A nanobody against a Pseudomonas DUF7683 protein

An aspartate set between a leucine and a tyrosine, in a loop of a Pseudomonas DUF7683 domain-containing protein, marks the site where this 116-residue nanobody is modelled to sit. The structures and binding effects described here are all inferred by computation, and none has been measured.

The target sequence, possibly one domain of the full protein: MTYEVYGIPANSDLAVFETDLPSTVNTETLASIMGWESEEDAFLDYRLTPEQISDIEHLATIELPKELALYLSCHA

The starting nanobody: EVQLVESGGGLVQPGRSLTLSCAASGFTVRFASMGWYRQAPGKQRELVAAIRRDGTDYADSVKGRFTISRDNAKNSIYLQMNSLRPEDTALYYCAAVTPETSPIYWGQGTQVTVSS

The predicted pose of the binder on its target:
Amino acid sequence: MTYEVYGIPANSDLAVFETDLPSTVNTETLASIMGWESEEDAFLDYRLTPEQISDIEHLATIELPKELALYLSCHA
Amino acid sequence: EVQLVESGGGLVQPGRSLTLSCAASGFTVRFASMGWYRQAPGKQRELVAAIRRDGTDYADSVKGRFTISRDNAKNSIYLQMNSLRPEDTALYYCAAVTPETSPIYWGQGTQVTVSS
């Protein structure tokens, strides 16, 4: 399971940003951030709140472009 | 208010087909992440099929038999269920994450019973 964040500008339907998250960001660490009830909830795409963005930035030691609408996605 | 209303469940014989529908209100399905989950008595809820911006995902047990689809004009998603088996018997739930918020919204479910 590999996770990514992608970003879409307010006036577009197209992602202009995407980054894979490191393996330290996985289903176990994301479940509490996202409020998931089971691992199978990971197979939907989620609009990230500002708090969730901050948590992921800390976990992954990265900076995300907060001017975009950011989404968390899972790839098998 | 977000609402998801499932329909199309029923009692069918093994080998037959059903189509489940999920009508959404309070958001537009076009850019939502949505899916079908199912729960049999005494078991945990499991993913059946998901539809996202980048494609679809299926549980291994339903690959080649079930198809998820989206109809933006009817603001709905569907699950086409072919070659039904008794082990497909479950309460089927529609789930959605809207493009604006992170919580999962759940429908009330529609029962599918596959029995001879």
């Amino acid at each position: 399971m590999t996770y990514e964040v992608y970003g879409i500008p307010a006036n577009s339907d197209l992602a202009v940003f995407e980054t894979d998250l490191p393996s330290t960001v996985n289903t176990e660490t994301l479940a509490s951030i996202m409020g998931w009830e089971s691992e199978e909830d990971a197979f939907l795409d989620y609009r990230l709140t500002p708090e969730q963005i901050s948590d992921i930035e800390h976990l992954a030691t990265i900076e995300l472009p907060k001017e975009l609408a950011l989404y968390l996605s899972c790839h098998a | 208010e977000v609402q998801l209303v499932e329909s199309g469940g029923g009692l069918v014989q093994p080998g037959r087909s059903l189509t489940l529908s999920c009508a959404a209100s309070g958001f537009t399905v076009r850019f939502a992440s949505m899916g079908w989950y199912r729960q049999a008595p005494g078991k945990q809820r499991e993913l059946v099929a998901a539809i996202r911006r980048d494609g679809t995902d299926y549980a291994d047990s339903v690959k080649g038999r079930f198809t998820i689809s989206r109809d933006n004009a009817k603001n709905s998603i569907y699950l086409q269920m072919n070659s039904l088996r008794p082990e497909d018997t479950a309460l089927y739930y529609c789930a959605a994450v809207t493009p604006e918020t992170s919580p999962i919204y759940w429908g009330q479910g529609t029962q599918v019973t596959v029995s001879s």

Numbering runs sequentially along each chain and follows no antibody scheme. At the start, the target's Asp45 and its neighbours Leu44 and Tyr46 face binder residues Ser33 in CDR1, Arg52 in CDR2, and Val97 and Ile104 in CDR3. The binder's framework residues Tyr37 and Leu47 meet the target helix bearing Glu40 and Phe43, while its Phe31 and Arg53 reach a patch formed by target Tyr6, Ile8 and Asp13. Each trial is built on the running best and compared with it.

Trial 1 makes the swap I104L in CDR3 and is level with the start by the score. Isoleucine lies against the target's Asp41, Leu44 and Tyr46, whereas leucine, which branches one carbon further out, keeps only Asp41. The two lost contacts apparently contribute little. The starting design remains the running best.

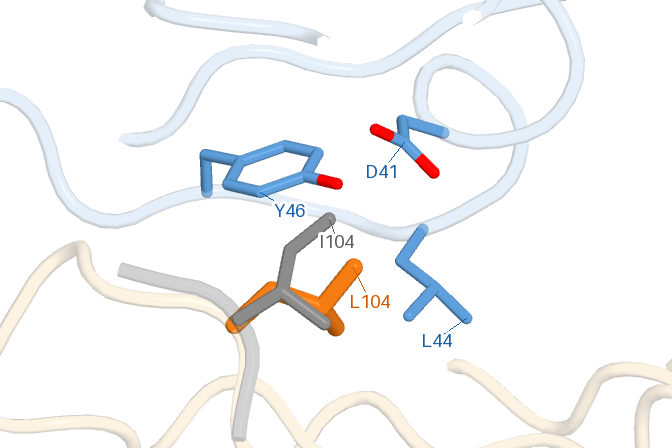
The I104L swap, with the old side chain in gray, the new one in orange, and target Asp41, Leu44 and Tyr46 in blue. In every panel, a dashed line is a polar contact in that particular model; some don't hold up in repeat predictions, and the text doesn't count them.

Trial 2, D54Y in CDR2, is superior by the score. The binder's aspartate sits near the target's Glu4, putting two negative charges close together. Tyrosine is neutral, rests against target Tyr6 and hydrogen bonds to the backbone of Ala15. Relief of repulsion and the new contacts may both help, and this one swap cannot separate them. Tyr54 is carried forward.

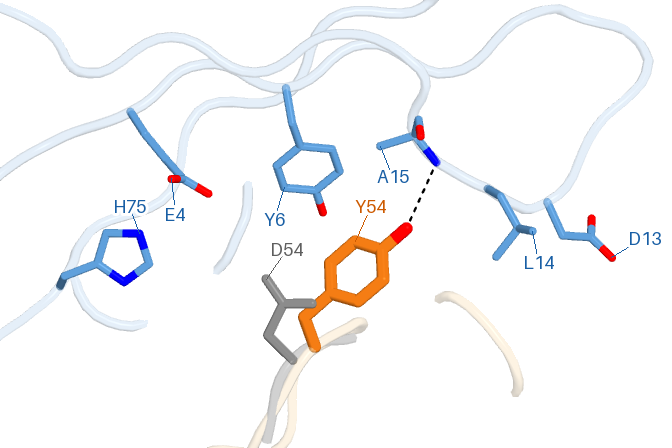
The D54Y swap among target Glu4, Tyr6, Asp13, Leu14, Ala15 and His75.

In trial 3, G35R in CDR1 is far inferior by the score. Glycine only grazes the target's Leu44, and with arginine the complex cannot be modelled with confidence, so there are no new contacts to read. The likely explanation is that a long, charged side chain has no room where the two surfaces come this close. Gly35 stays.

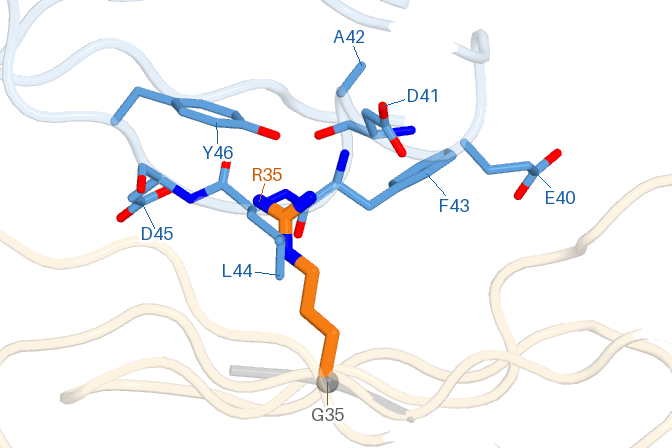
The G35R variant laid onto the earlier design's pose, beside target residues Glu40 through Tyr46.

Trial 4 tries S33L, also in CDR1, and by the score it is far inferior to the running best. Serine fits against target Leu44 and Asp45 and hydrogen bonds to the Asp45 backbone. The leucine variant has no reliable placement on the target. Leucine lacks the hydroxyl and adds bulk, which probably crowds the loop that serine fits beside. The swap is dropped.

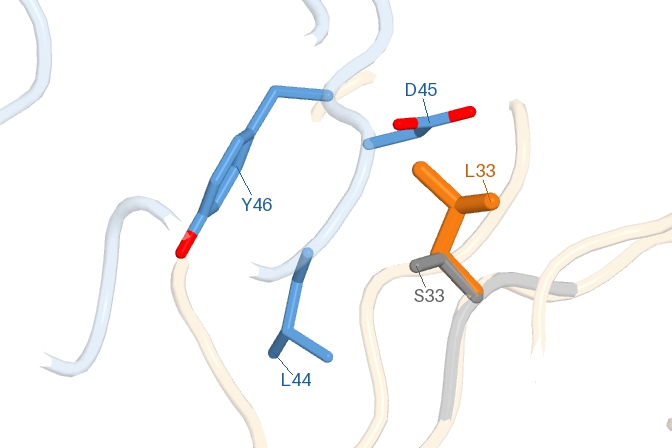
The S33L variant superimposed on the earlier design's pose, with target Leu44, Asp45 and Tyr46.

The CDR2 swap R52E, in trial 5, is inferior by the score. Arg52 lies along target Leu44 and Asp45, forms a salt bridge with Asp45, and hydrogen bonds to Ser73 and the backbone of Cys74. Glutamate holds no consistent contact, and the nanobody docks differently. A carboxylate would be expected to repel Asp45 and cannot donate hydrogen bonds as arginine does. The running best is unchanged.

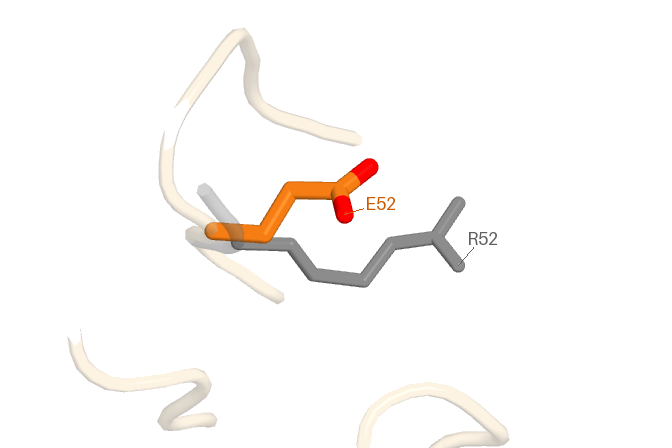
The R52E swap, with the old binder laid onto the new pose and no target residue near enough to draw.

Trial 6 combines a CDR2 swap with one in CDR3, R53M/E100Q, and the pair is inferior by the score. Arg53 rests on target Tyr6 and Ile8 and hydrogen bonds to the Asp13 backbone, while methionine only brushes those residues and Asp45. Gln100 loses the faint touch that Glu100 has with target Arg47. A new salt bridge from binder Arg30 to target Asp13 evidently does not compensate. This trial alone cannot assign the loss to either swap, and neither is kept.

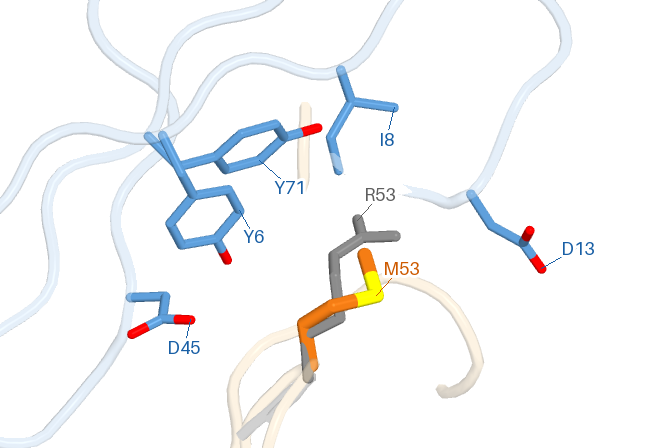
The R53M swap near target Tyr6, Ile8, Asp13, Asp45 and Tyr71.

Trial 7 makes R53Q alone, and the score again marks the variant as inferior. Glutamine hydrogen bonds to target Tyr6, but gives up arginine's packing against Tyr6 and Ile8 and its bond to the Asp13 backbone. The position seems to need both a long stem to lie across the strand and a donor at the tip to reach the loop. Arg53 is retained.

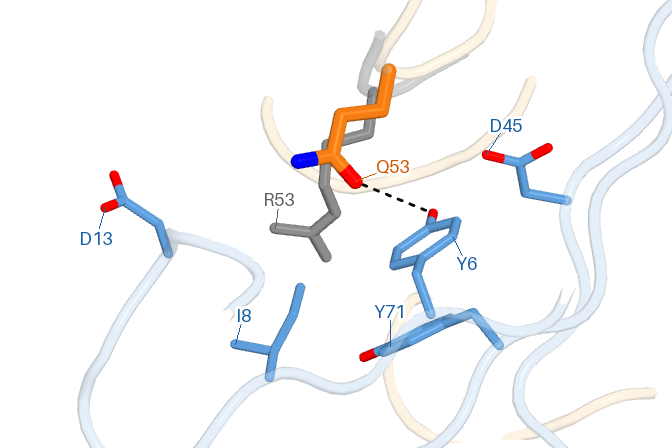
The R53Q swap with target Tyr6, Ile8, Asp13, Asp45 and Tyr71.

With E100Q on its own, trial 8 is comparable to the running best by the score. Glutamate and glutamine both just skim target Arg47, so the charge seems to matter little in this arrangement. The result also points to R53M as the likely cause of the loss in trial 6. Gln100 is not carried forward.

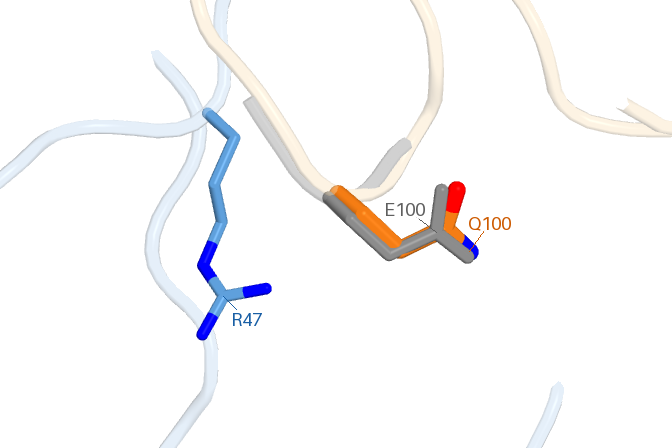
The E100Q swap beside target Arg47.

Trial 9 puts P99W into CDR3 and is inferior by the score. Proline's backbone hydrogen bonds to target Tyr71. Tryptophan lays its ring against Ile8 and Tyr71, but the hydrogen bond is gone. The large ring may shift the loop out of bonding position, and the added nonpolar contact apparently does not repay that. The running best keeps Pro99.

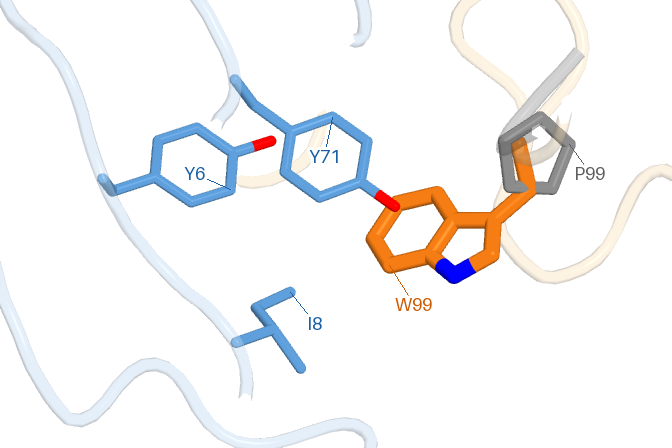
The P99W swap with target Tyr6, Ile8 and Tyr71.

P99V follows in trial 10 and leaves the score essentially unchanged. Valine preserves the backbone hydrogen bond to target Tyr71 and adds another from its backbone to target Arg47, with no evident benefit. Taken with the tryptophan result, this suggests that the placement of the main chain matters more than the proline ring itself. Proline stays.

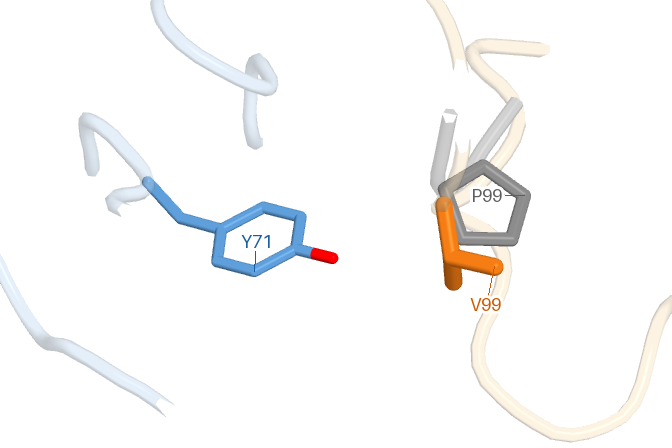
The P99V swap next to target Tyr71.

In trial 11, the CDR3 swap V97T is superior by the score. Valine sits against target Leu44 and Tyr46. Threonine has nearly the same shape, with a hydroxyl replacing one methyl, and it keeps both contacts while adding a hydrogen bond to the Asp45 backbone. The gain plausibly comes from satisfying a polar backbone group without disturbing the fit. This variant becomes the running best.

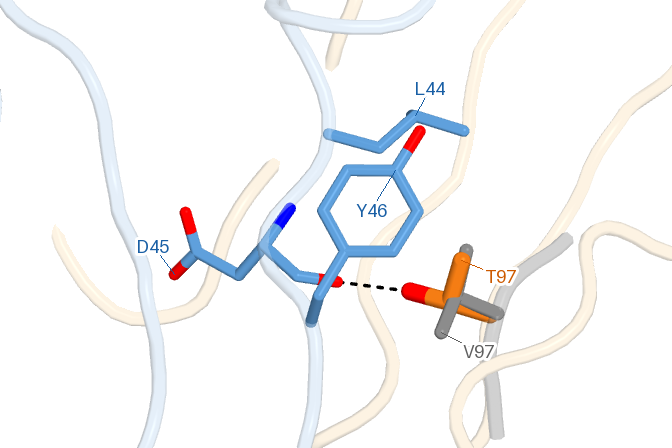
The V97T swap facing target Leu44, Asp45 and Tyr46.

Trial 12 returns to CDR2 with R52Y, which is inferior by the score. In the running best, Arg52 contacts target Phe43, Leu44, Asp45 and Cys74, with its salt bridge and both hydrogen bonds intact. Tyrosine still lies against Leu44 and Asp45 and bonds to the Phe43 backbone, but loses the salt bridge and the bonds to Ser73 and Cys74. Its neighbours suffer too, as Arg53 loses its bond to target Asp13 and Tyr54 comes off target Tyr6. Filling the space seems insufficient, and the swap is discarded.

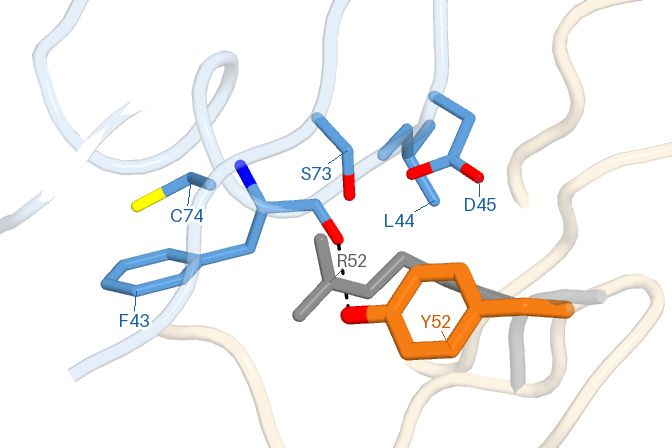
The R52Y swap among target Phe43, Leu44, Asp45, Ser73 and Cys74.

For S33G in trial 13, the result is inferior by the score. Glycine barely reaches target Asp45, giving up serine's backbone hydrogen bond and its fit against Leu44. The surroundings rearrange: binder Tyr37 meets Leu44, and Arg53 gains a salt bridge with target Glu18 and a backbone bond to Asp45. However, Arg53 also leaves Ile8, and Arg52 no longer lies against Leu44 or Asp45. Since leucine also fares badly here, the position appears to need a side chain that is small and can hydrogen bond. Ser33 remains.

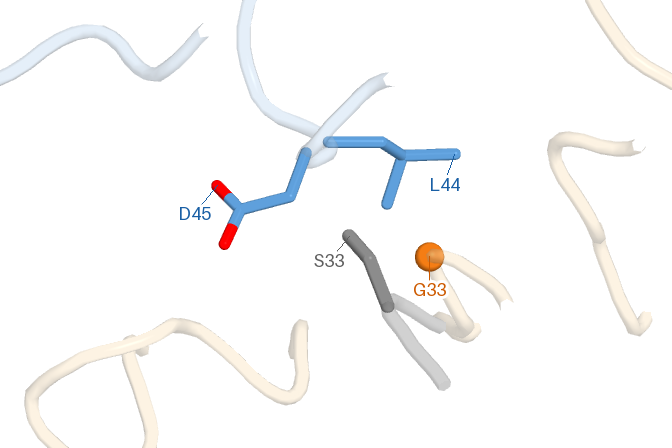
The S33G swap beside target Leu44 and Asp45.

Trial 14 changes two CDR3 residues, E100D/S102G, and is superior by the score. In the current running best, Glu100 forms a salt bridge with target Arg47, and the shorter aspartate keeps it. Ser102 has only glancing contacts with target Met34, Tyr46, Arg47, Thr49 and Gln52, and glycine has none that persist. Between the two swaps, binder Thr101 now settles against target Arg47 and Thr49. A shorter tether, a more flexible backbone, or both may let the loop sit closer, but neither swap is tested alone. Both are carried forward.

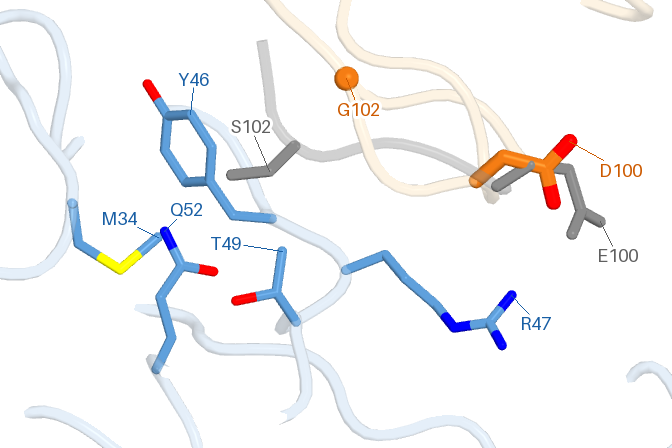
The E100D/S102G swaps with target Met34, Tyr46, Arg47, Thr49 and Gln52.

Trial 15, R52S, is inferior to the new running best by the score. Serine makes only marginal contact with target Asp45, so the salt bridge disappears along with arginine's hydrogen bonds to Ser73 and the backbones of Phe43 and Cys74. Binder Arg53 also loses its hold on target Tyr6 and Asp13. Acidic, aromatic and small polar replacements all fall short, which suggests that arginine's reach and positive charge together anchor CDR2. Arg52 is kept.

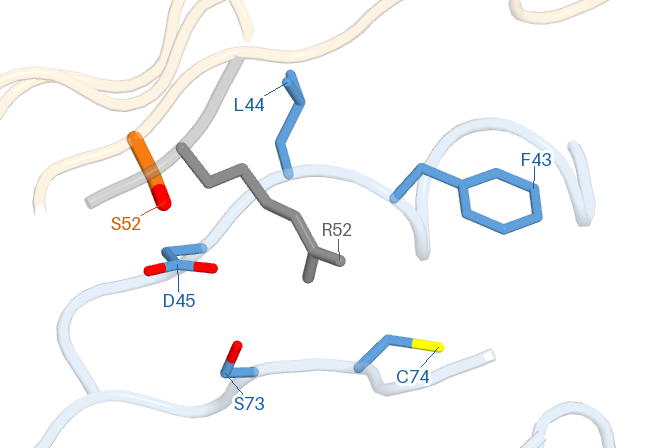
The R52S swap with target Phe43, Leu44, Asp45, Ser73 and Cys74.

The CDR1 swap F31L, in trial 16, is on a par with the running best by the score. Leucine leans on target Asp13 as phenylalanine does, so an aromatic ring seems unnecessary. Binder Arg30 gains a salt bridge with Asp13 for no net advantage. Phe31 stays in place.

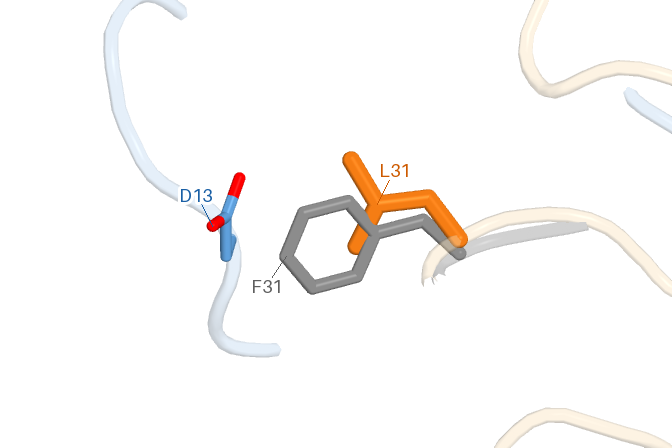
The F31L swap next to target Asp13.

Trial 17 makes D57L in CDR2, and by the score it is superior. Both aspartate and leucine lie against target Phe43, so the contacts alone do not explain the gain. Chemistry offers a likely reason: a carboxylate pressed against a phenyl ring gives up water for little return, whereas leucine covers the ring with a matching nonpolar surface. Leu57 joins the running best.

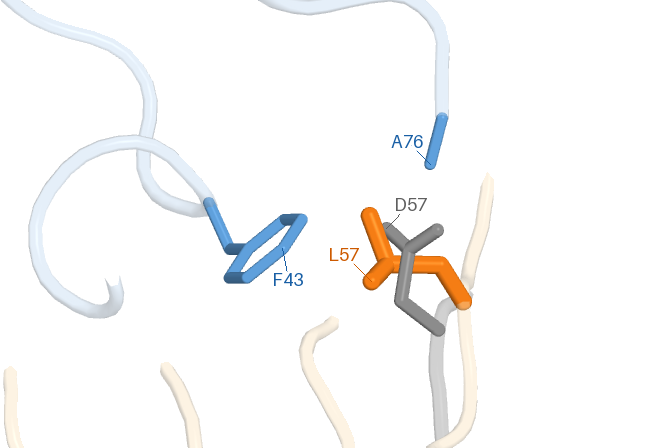
The D57L swap with target Phe43 and Ala76.

The best design overall carries D54Y/D57L/V97T/E100D/S102G. It is far superior to the start by the score, and its interface is predicted with confidence.

Its sequence: EVQLVESGGGLVQPGRSLTLSCAASGFTVRFASMGWYRQAPGKQRELVAAIRRYGTLYADSVKGRFTISRDNAKNSIYLQMNSLRPEDTALYYCAATTPDTGPIYWGQGTQVTVSS

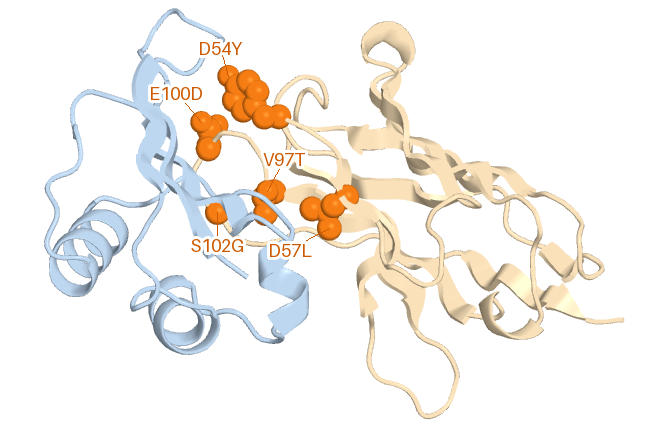
The whole final complex, with the target in pale blue, the binder in pale orange, and the side chains that differ from the start as orange spheres.

Against this target, the predictions favor a binder organized around the loop from Leu44 to Tyr46. They favor arginine at binder position 52 to pair with target Asp45 and reach Ser73 and Cys74, with small hydroxyl side chains, Ser33 and Thr97, bonding to the Asp45 backbone. A second arginine at position 53 spans target Tyr6, Ile8 and Asp13. Around that core, they favor tyrosine at 54 against target Tyr6 and Ala15, a nonpolar side chain at 57 over Phe43, and a backbone at 99 that can bond to Tyr71, as with proline or valine. Asp100 and Gly102 are favored as a pair, with Thr101 resting on target Arg47 and Thr49. Binder Tyr37 and Leu47 hold target Glu40 but are never varied, while positions 31 and 104 tolerate leucine.

The predictions argue most strongly against bulk at binder positions 33 and 35. They also disfavor removing the side chain at 33, replacing either arginine, putting tryptophan at 99, and leaving an acidic side chain beside the target's Glu4, Phe43 or Asp45.